The target is the nucleoside triphosphatase YtkD from Bacillales: MKQFLDDHGKKVELAFSKNAFAEEARHVLVLCQYDGNWLLTKHKKRGLEFPGGKREAGETIEDAARREAFEETGAAFDQLEHIAEYKVTEEKGSFVKAVFWGRVKNMEKSDSYFETNGPVLVDGDLLHLRFGPEYSFIMKDQVVQECIKYIQQQQKE

The starting binder is a nanobody: QWQLVESGGGLVQAGGSLRLSCTASGFTLSTYAVGWYRQTAGNEREWVANISTQSPTFYADSVKGRFTISRDNAKNTVYLQMNSLKPEDTAVYYCAAMRPVGGVIDLDKGYWGQGTPVTVSS

Co-folded model of the target and the binder:
């Protein structure tokens, strides 16, 4: 369990396990790789970010991860693993996000990527690049840093 | 004219090594991300390894620890060092170069080589 503050001073608790909190995860963040490169989407308002969003009625949390990644990038996965959960505590309550690691098999081109302008692949070291002005504030959080580091450690084996 | 040319393929015994080269002519490869791919007859192309313009390398699980991708900008060439070769590595190997714009890669654009065959006998 790791604890820290986000850029708005909110408490964040991060665990590298599924079902880490009493609250059910209602949001997903999907760390996608395609042919080794990090795959992001260009959110129309926020900028470059990993796919994600809210779980819909009748979905499992994994269903939501698959749907959000497909909608925003066209990605279909060979492997999709629930690697972490994190809880954000605000004045009015808390919420839990599930973090998935996805290895993309293929991507379908689409007429619409909904809230985004579709997929891009990152050329370079995302741990450093994520602080650029083109990146969403979501990419600048310590959660993303910790999750990328976790994945990179798993890939060293 | 702009070309990528693979070389270094051939016949090798299991456990052996080969070094593939991907050399660009007509453009500067150092400003491109480069990947190695392989394909057997009747199958989809399989990703093998990538090297970014700035440094990170990535490998498919099936080759990790055995293959090393590297770049020699002075020779306008990217290499794939293949060690501990297995019969399953038998394929035609292709390199592809994709130019990033604004630090991101356009999936629809790039240069592809003609391929170099590799056969690993048991």
């Amino acid at each position: 369990m790791k604890q820290f503050l986000d850029d708005h001073g909110k408490k964040v608790e991060l665990a590298f396990s599924k079902n880490a909190f009493a609250e059910e995860a209602r949001h997903v963040l999907v760390l996608c790789q395609y042919d080794g490169n990090w795959l992001l989407t260009k959110h129309k308002k926020r900028g470059l970010e990993f796919p994600g969003g809210k779980r819909e009625a009748g979905e499992t949390i994994e269903d939501a991860a698959r749907r959000e990644a497909f909608e925003e990038t066209g990605a279909a996965f060979d492997q999709l693993e629930h690697i972490a959960e994190y809880k954000v505590t605000e004045e009015k309550g808390s919420f839990v996000k599930a973090v998935f690691w996805g290895r993309v098999k293929n991507m379908e081109k689409s007429d619409s990527y909904f809230e985004t302008n579709g997929p891009v692949l990152v050329d370079g070291d995302l741990l450093h690049l994520r602080f650029g002005p083109e990146y969403s504030f979501i990419m600048k959080d310590q959660v993303v840093q910790e999750c990328i580091k976790y994945i990179q450690q798993q890939q060293k084996e | 004219q702009w070309q990528l040319v693979e070389s270094g393929g051939g016949l090798v015994q299991a456990g052996g090594s080969l070094r593939l080269s991907c050399t660009a002519s007509g453009f500067t490869l150092s400003t491109y991300a480069v990947g190695w791919y392989r394909q057997t007859a009747g199958n989809e192309r399989e990703w093998v390894a990538n090297i970014s313009t700035q440094s990170p390398t990535f490998y498919a699980d099936s080759v990790k620890g055995r293959f090393t991708i590297s770049r020699d900008n002075a020779k306008n060439t990217v290499y794939l060092q293949m060690n501990s070769l297995k019969p399953e590595d038998t394929a035609v190997y292709y390199c592809a170069a994709m130019r990033p714009v604004g630090g991101v890669i356009d999936l629809d654009k790039g240069y592809w080589g003609q391929g170099t065959p590799v056969t690993v006998s048991s």

The site centers on two stretches of the target: a turn and its flanks from Tyr34 to Asn37, and a strand running from Pro119 into a loop at Asp123 and Gly124. The nanobody's framework and CDR2 meet the turn, while CDR3 lies along the strand and reaches target Met107 and Lys109. Both loops touch Asp123. Numbering is sequential along each chain and follows no antibody scheme.

The structures and the effects on binding described here are a prediction model's best guesses, and none has been measured. Each round mutates the running best, which at first is the starting design.

Which way does affinity for the target move with T53I/P100L?

Result: Sharply downward, the model predicts. Binder Thr53 in CDR2 hydrogen-bonds to target Asp123, and Pro100 in CDR3 rests against the same residue. The variant cannot be placed reliably. Crowding a carboxylate with greasy side chains is a plausible cause, though neither mutation can be blamed alone.

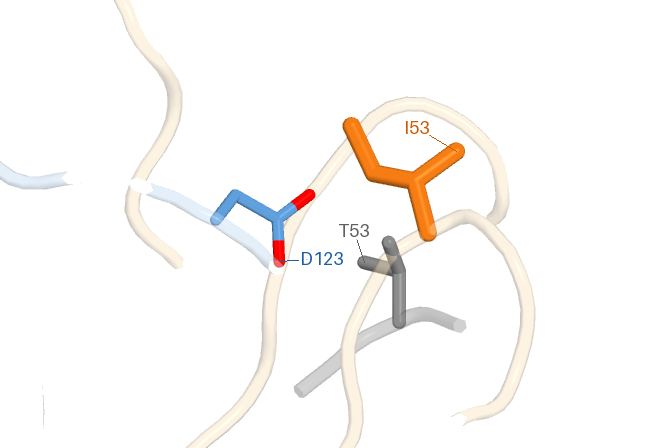
T53I beside target Asp123, with the old side chain in gray, the new one in orange and the target in blue. Here and below, any dashes link polar atoms that lie close in one sampled model; the discussion ignores those that don't recur across predictions.

How would N50D change the binder's engagement with the target?

Result: It greatly weakens predicted engagement. Binder Asn50 in CDR2 hydrogen-bonds to target Asn37 and the backbone of Asp35, and with aspartate no convincing complex forms. The swap removes a hydrogen-bond donor and puts a negative charge near Asp35, either of which could hurt.

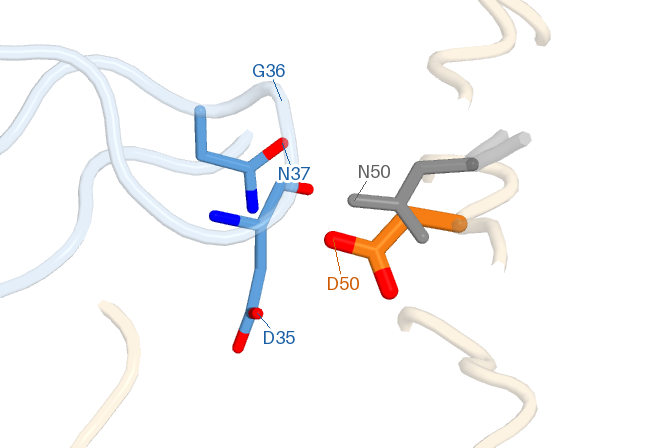
N50D with target Asp35, Gly36 and Asn37.

Following G103R, how does the binder compare with the running best?

Result: It is expected to bind far worse. Binder Gly103 in CDR3 pairs backbone to backbone with target Asp123. The arginine variant has no dependable binding mode, perhaps because such a close approach leaves little room for a side chain.

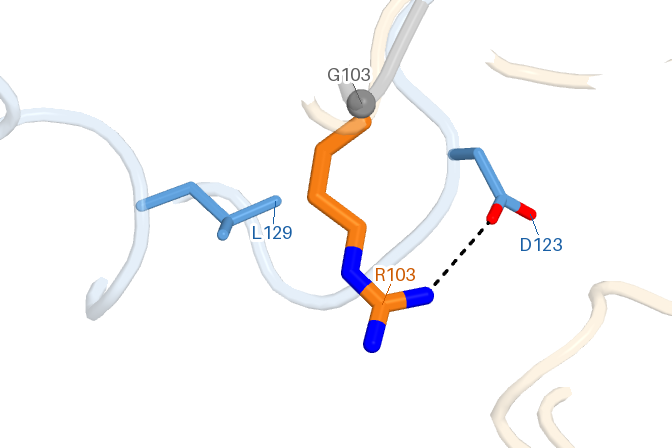
G103R with target Asp123 and Leu129.

Is T53N deleterious to binding?

Result: No, it is predicted to be about neutral, and it is not kept. Binder Asn53 gives up threonine's hold on target Asp123, and contacts with target Tyr34, Asn37 and Gly124 fade elsewhere. In apparent compensation, binder Ser52 and Ala33 engage Asp123, and the backbone of Gly102 hydrogen-bonds to target Tyr135.

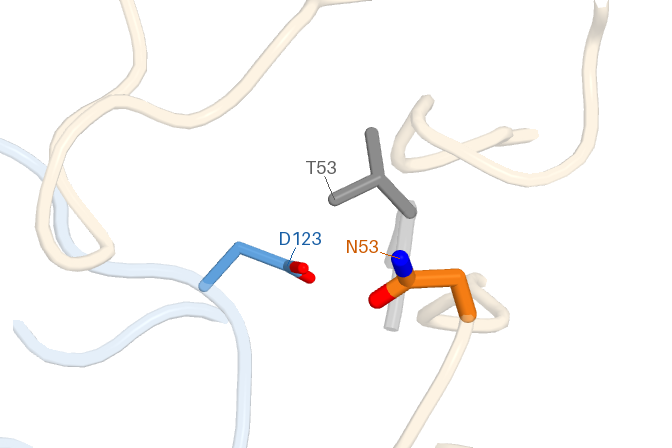
T53N beside target Asp123.

True or false: S52N would cost the binder some of its binding.

Result: True, and the predicted loss is large. Binder Ser52 in CDR2 only grazes target Asp123 and Gly124, yet asparagine leaves the model unsure where the nanobody sits. Such light contacts don't explain the drop, though space may be tight.

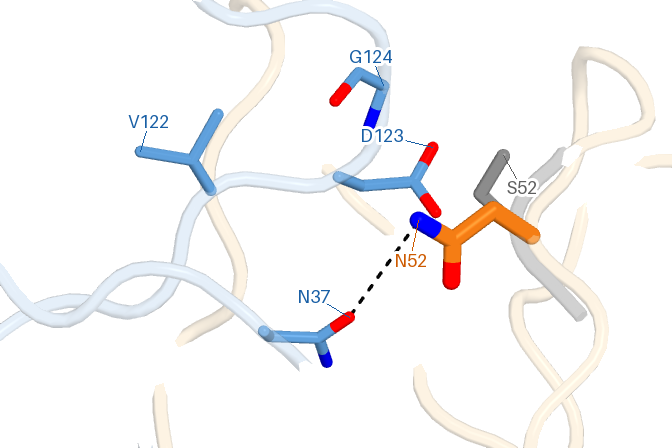
S52N with target Asn37, Val122, Asp123 and Gly124.

Would S52N/F58N be worth keeping for binding purposes?

Result: No, predicted binding declines. In CDR2, Asn52 hydrogen-bonds to target Asn37 and leans on Asp123, while Asn58 replaces phenylalanine's packing against target Gly36 with a hydrogen bond to its backbone. Binder Asn50, however, loses its bonds to the turn. The decline is milder than with S52N alone, so F58N seems to help in this setting.

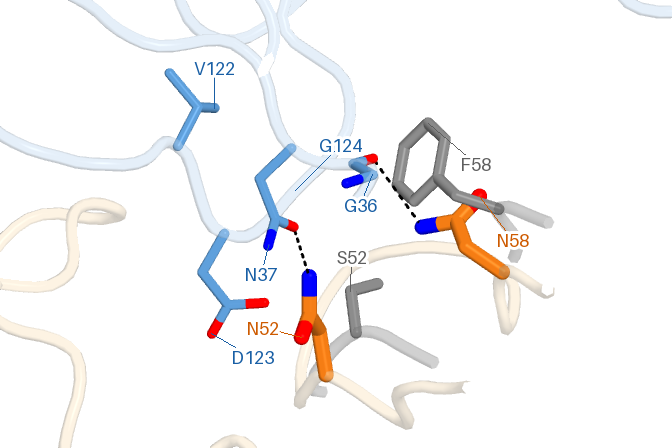
S52N/F58N with target Gly36, Asn37 and Val122 through Gly124.

In which direction does affinity move with D108L?

Result: Steeply downward in the prediction. Binder Asp108 in CDR3 forms a salt bridge with target Lys109, and the leucine variant finds no trustworthy fit. Leucine's side chain offers neither charge nor hydrogen bonding, so the problem may be the lack of any polar link to that residue.

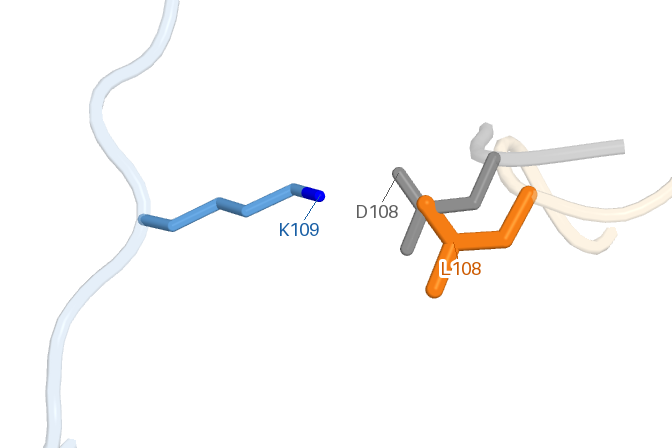
D108L beside target Lys109.

What would G103A do to engagement with the target?

Result: It severely weakens modelled engagement. The complex becomes uncertain, and with it the backbone bond from binder position 103 to target Asp123. Since even a methyl group fares as badly as arginine, the loop probably needs glycine's small size or backbone freedom.

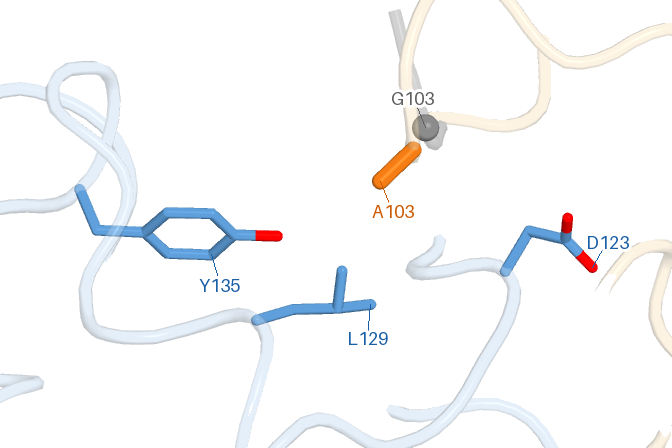
G103A with target Asp123, Leu129 and Tyr135.

After V104G/G110E, how does the binder measure up to the running best?

Result: It is predicted to bind much worse. In CDR3, Val104 sits against target Val120, while Gly110 has no lasting contact. No reliable complex emerges for the variant. Lost packing, a looser loop or the added negative charge could each be responsible.

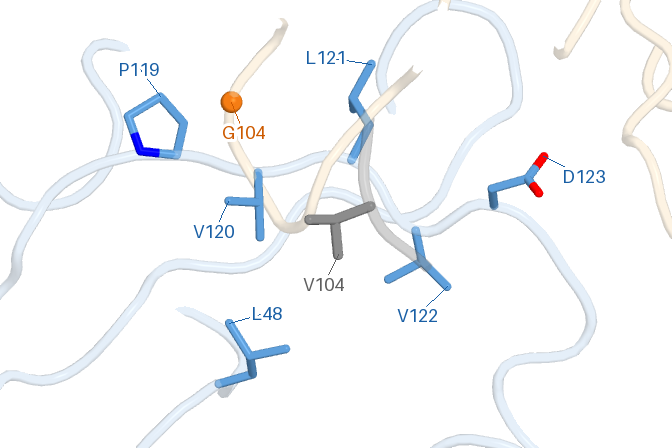
V104G laid onto the earlier design's pose, with target Leu48 and Pro119 through Asp123.

Does T53D harm binding?

Result: Yes, it is predicted to be highly deleterious. Binder Thr53 hydrogen-bonds to target Asp123, whereas the aspartate variant cannot be positioned with confidence. The similarly sized asparagine is tolerated, which points to repulsion between neighboring carboxylates.

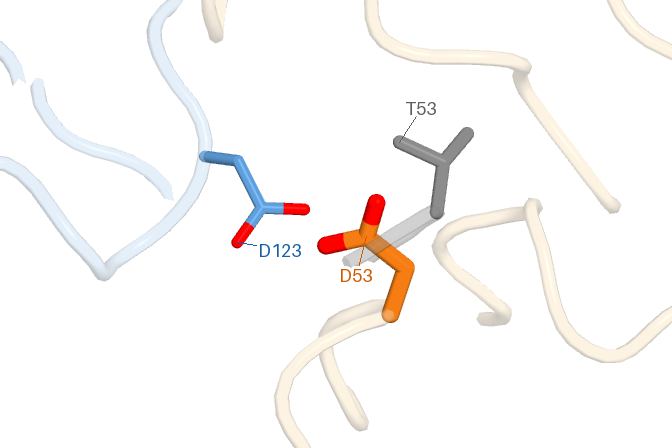
T53D beside target Asp123.

True or false: F58N/G110R would cost the binder some binding.

Result: False; predicted binding rises greatly, and this becomes the running best. Binder Asn58 lies against target Gly36 as phenylalanine did, and Arg110, like the glycine before it, shows no persistent contact. The contacts therefore don't explain the gain. A positive charge may suit this aspartate-bearing site, but the credit belongs to the pair.

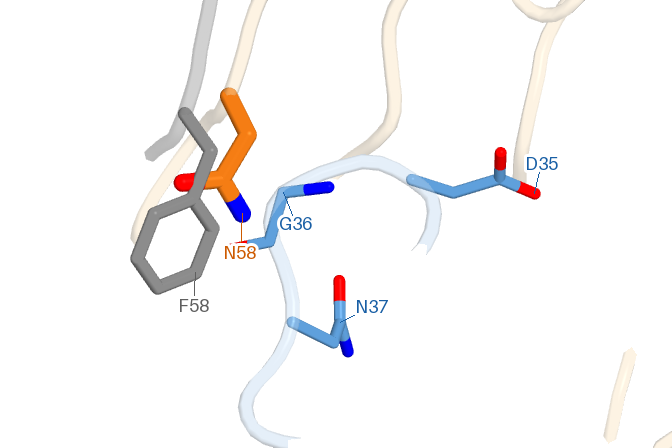
F58N with target Asp35, Gly36 and Asn37.

If N50L/S52F were adopted, would it be worth keeping?

Result: No, computed binding falls a long way. Binder Leu50 loses asparagine's hydrogen bonds to the turn and merely brushes target Leu121, while Phe52 presses on target Asn37 and Asp123. The salt bridge from binder Asp61 to target Arg103 also goes. New CDR3 contacts, including a salt bridge to target Lys42, evidently fail to compensate.

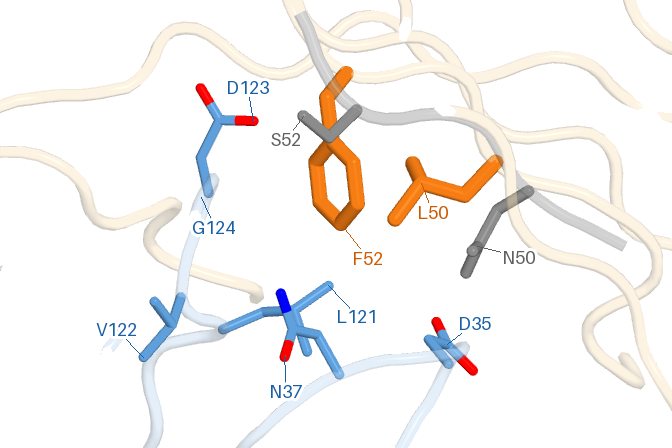
N50L/S52F with target Asp35, Asn37 and Leu121 through Gly124.

Where does affinity go with P100S?

Result: Upward, according to the model, and the mutation is carried forward. Binder Ser100 keeps proline's packing against target Asp123 and adds a hydrogen bond to it, while binder Ile105 settles against target Leu121. A small hydroxyl likely suits the carboxylate better than proline's hydrocarbon ring does.

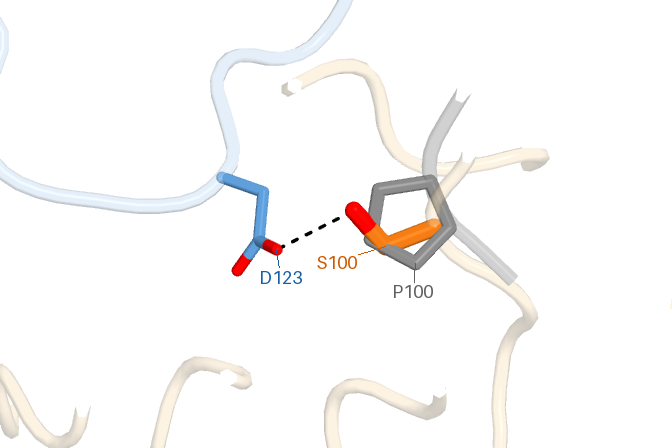
P100S beside target Asp123.

How would D108Y alter engagement with the target?

Result: It strengthens predicted engagement and joins the running best. Binder Tyr108 gives up the salt bridge, instead lying against target Lys109 and hydrogen-bonding to its backbone. Binder Leu107 slips off target Tyr34. A negative charge is thus dispensable here, and tyrosine may succeed where leucine did not because it combines packing with a polar link.

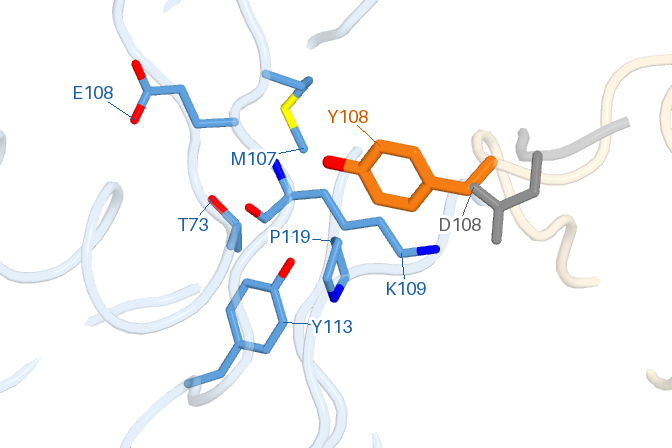
D108Y with target Thr73, Met107 through Lys109, Tyr113 and Pro119.

Following R110K, how does binding compare with the running best?

Result: It is expected to be comparable, and arginine stays. In the running best, binder Arg110 now hydrogen-bonds to target Tyr34, which lysine only skims. Binder Tyr108 also loses its bond to the target Lys109 backbone, so neither bond looks decisive.

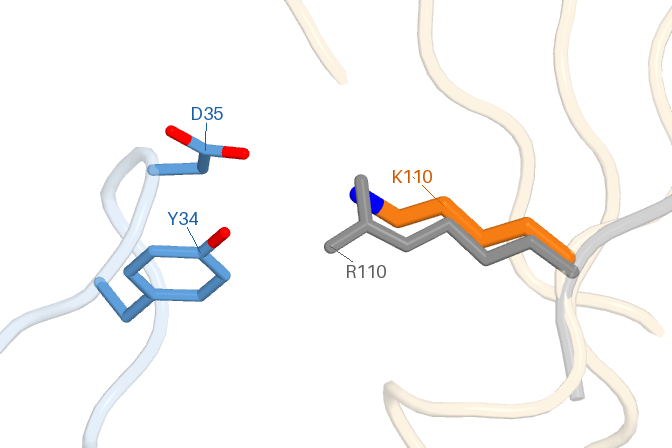
R110K with target Tyr34 and Asp35.

Is Y108Q deleterious to binding?

Result: Yes, predicted binding drops. Binder Gln108 still rests on target Lys109 but lacks the hydrogen bond to its backbone. Because the previous round lost that bond at no clear cost, tyrosine's broad ring probably matters too.

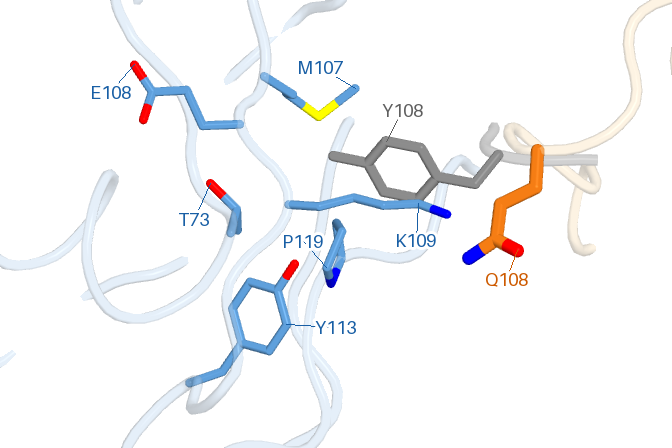
Y108Q with target Thr73, Met107 through Lys109, Tyr113 and Pro119.

True or false: S52I would cost the binder some of its grip.

Result: True, much of the predicted binding is lost. In the running best, binder Ser52 hydrogen-bonds to target Asp123, whereas isoleucine can only press against Asp123 and Gly124. Binder Pro56 loses touch with Gly124, and Tyr108 trades its bond to target Lys109 for contacts with Tyr113 and Pro119. As with asparagine, extra bulk seems unwelcome.

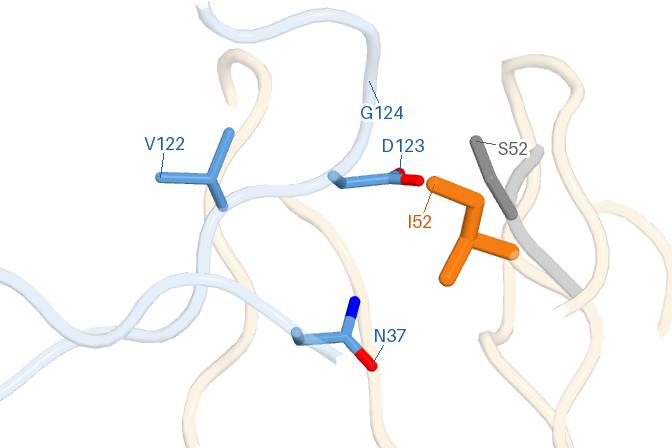
S52I with target Asn37, Val122, Asp123 and Gly124.

The best design overall carries F58N/P100S/D108Y/G110R and is predicted to bind far better than the start, with a confidently modelled interface: QWQLVESGGGLVQAGGSLRLSCTASGFTLSTYAVGWYRQTAGNEREWVANISTQSPTNYADSVKGRFTISRDNAKNTVYLQMNSLKPEDTAVYYCAAMRSVGGVIDLYKRYWGQGTPVTVSS

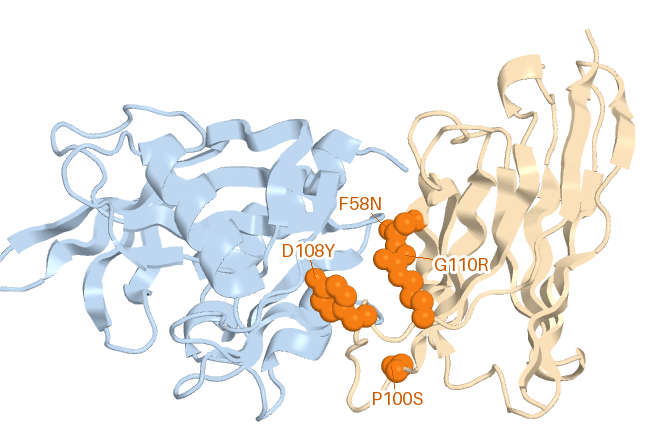
The whole final complex, with the target in pale blue, the binder in pale orange and the side chains that differ from the start as orange spheres.

The predictions favor a binder that surrounds target Asp123 with small hydroxyl side chains, here Ser52, Thr53 and Ser100, although asparagine is tolerated at 53. Along the target strand, they favor backbone pairing through binder Gly103 and Ile105, backed by hydrophobic packing from Val104, Ile105 and Leu107. At the target turn, neutral amides at binder positions 50 and 58 work alongside framework Tyr37 and Trp47, while binder Asp61 pairs with target Arg103. Tyrosine is the best residue tried at binder position 108, and arginine and lysine serve about equally at 110.

The changes to avoid in the binder, by the same predictions, are a negative charge at 50 or 53, side chains larger than serine at 52, replacing glycine at 103, and leucine at 108. Larger greasy residues around target Asp123 and the V104G/G110E pair also look unfavorable, though much of that evidence comes from mutations made together.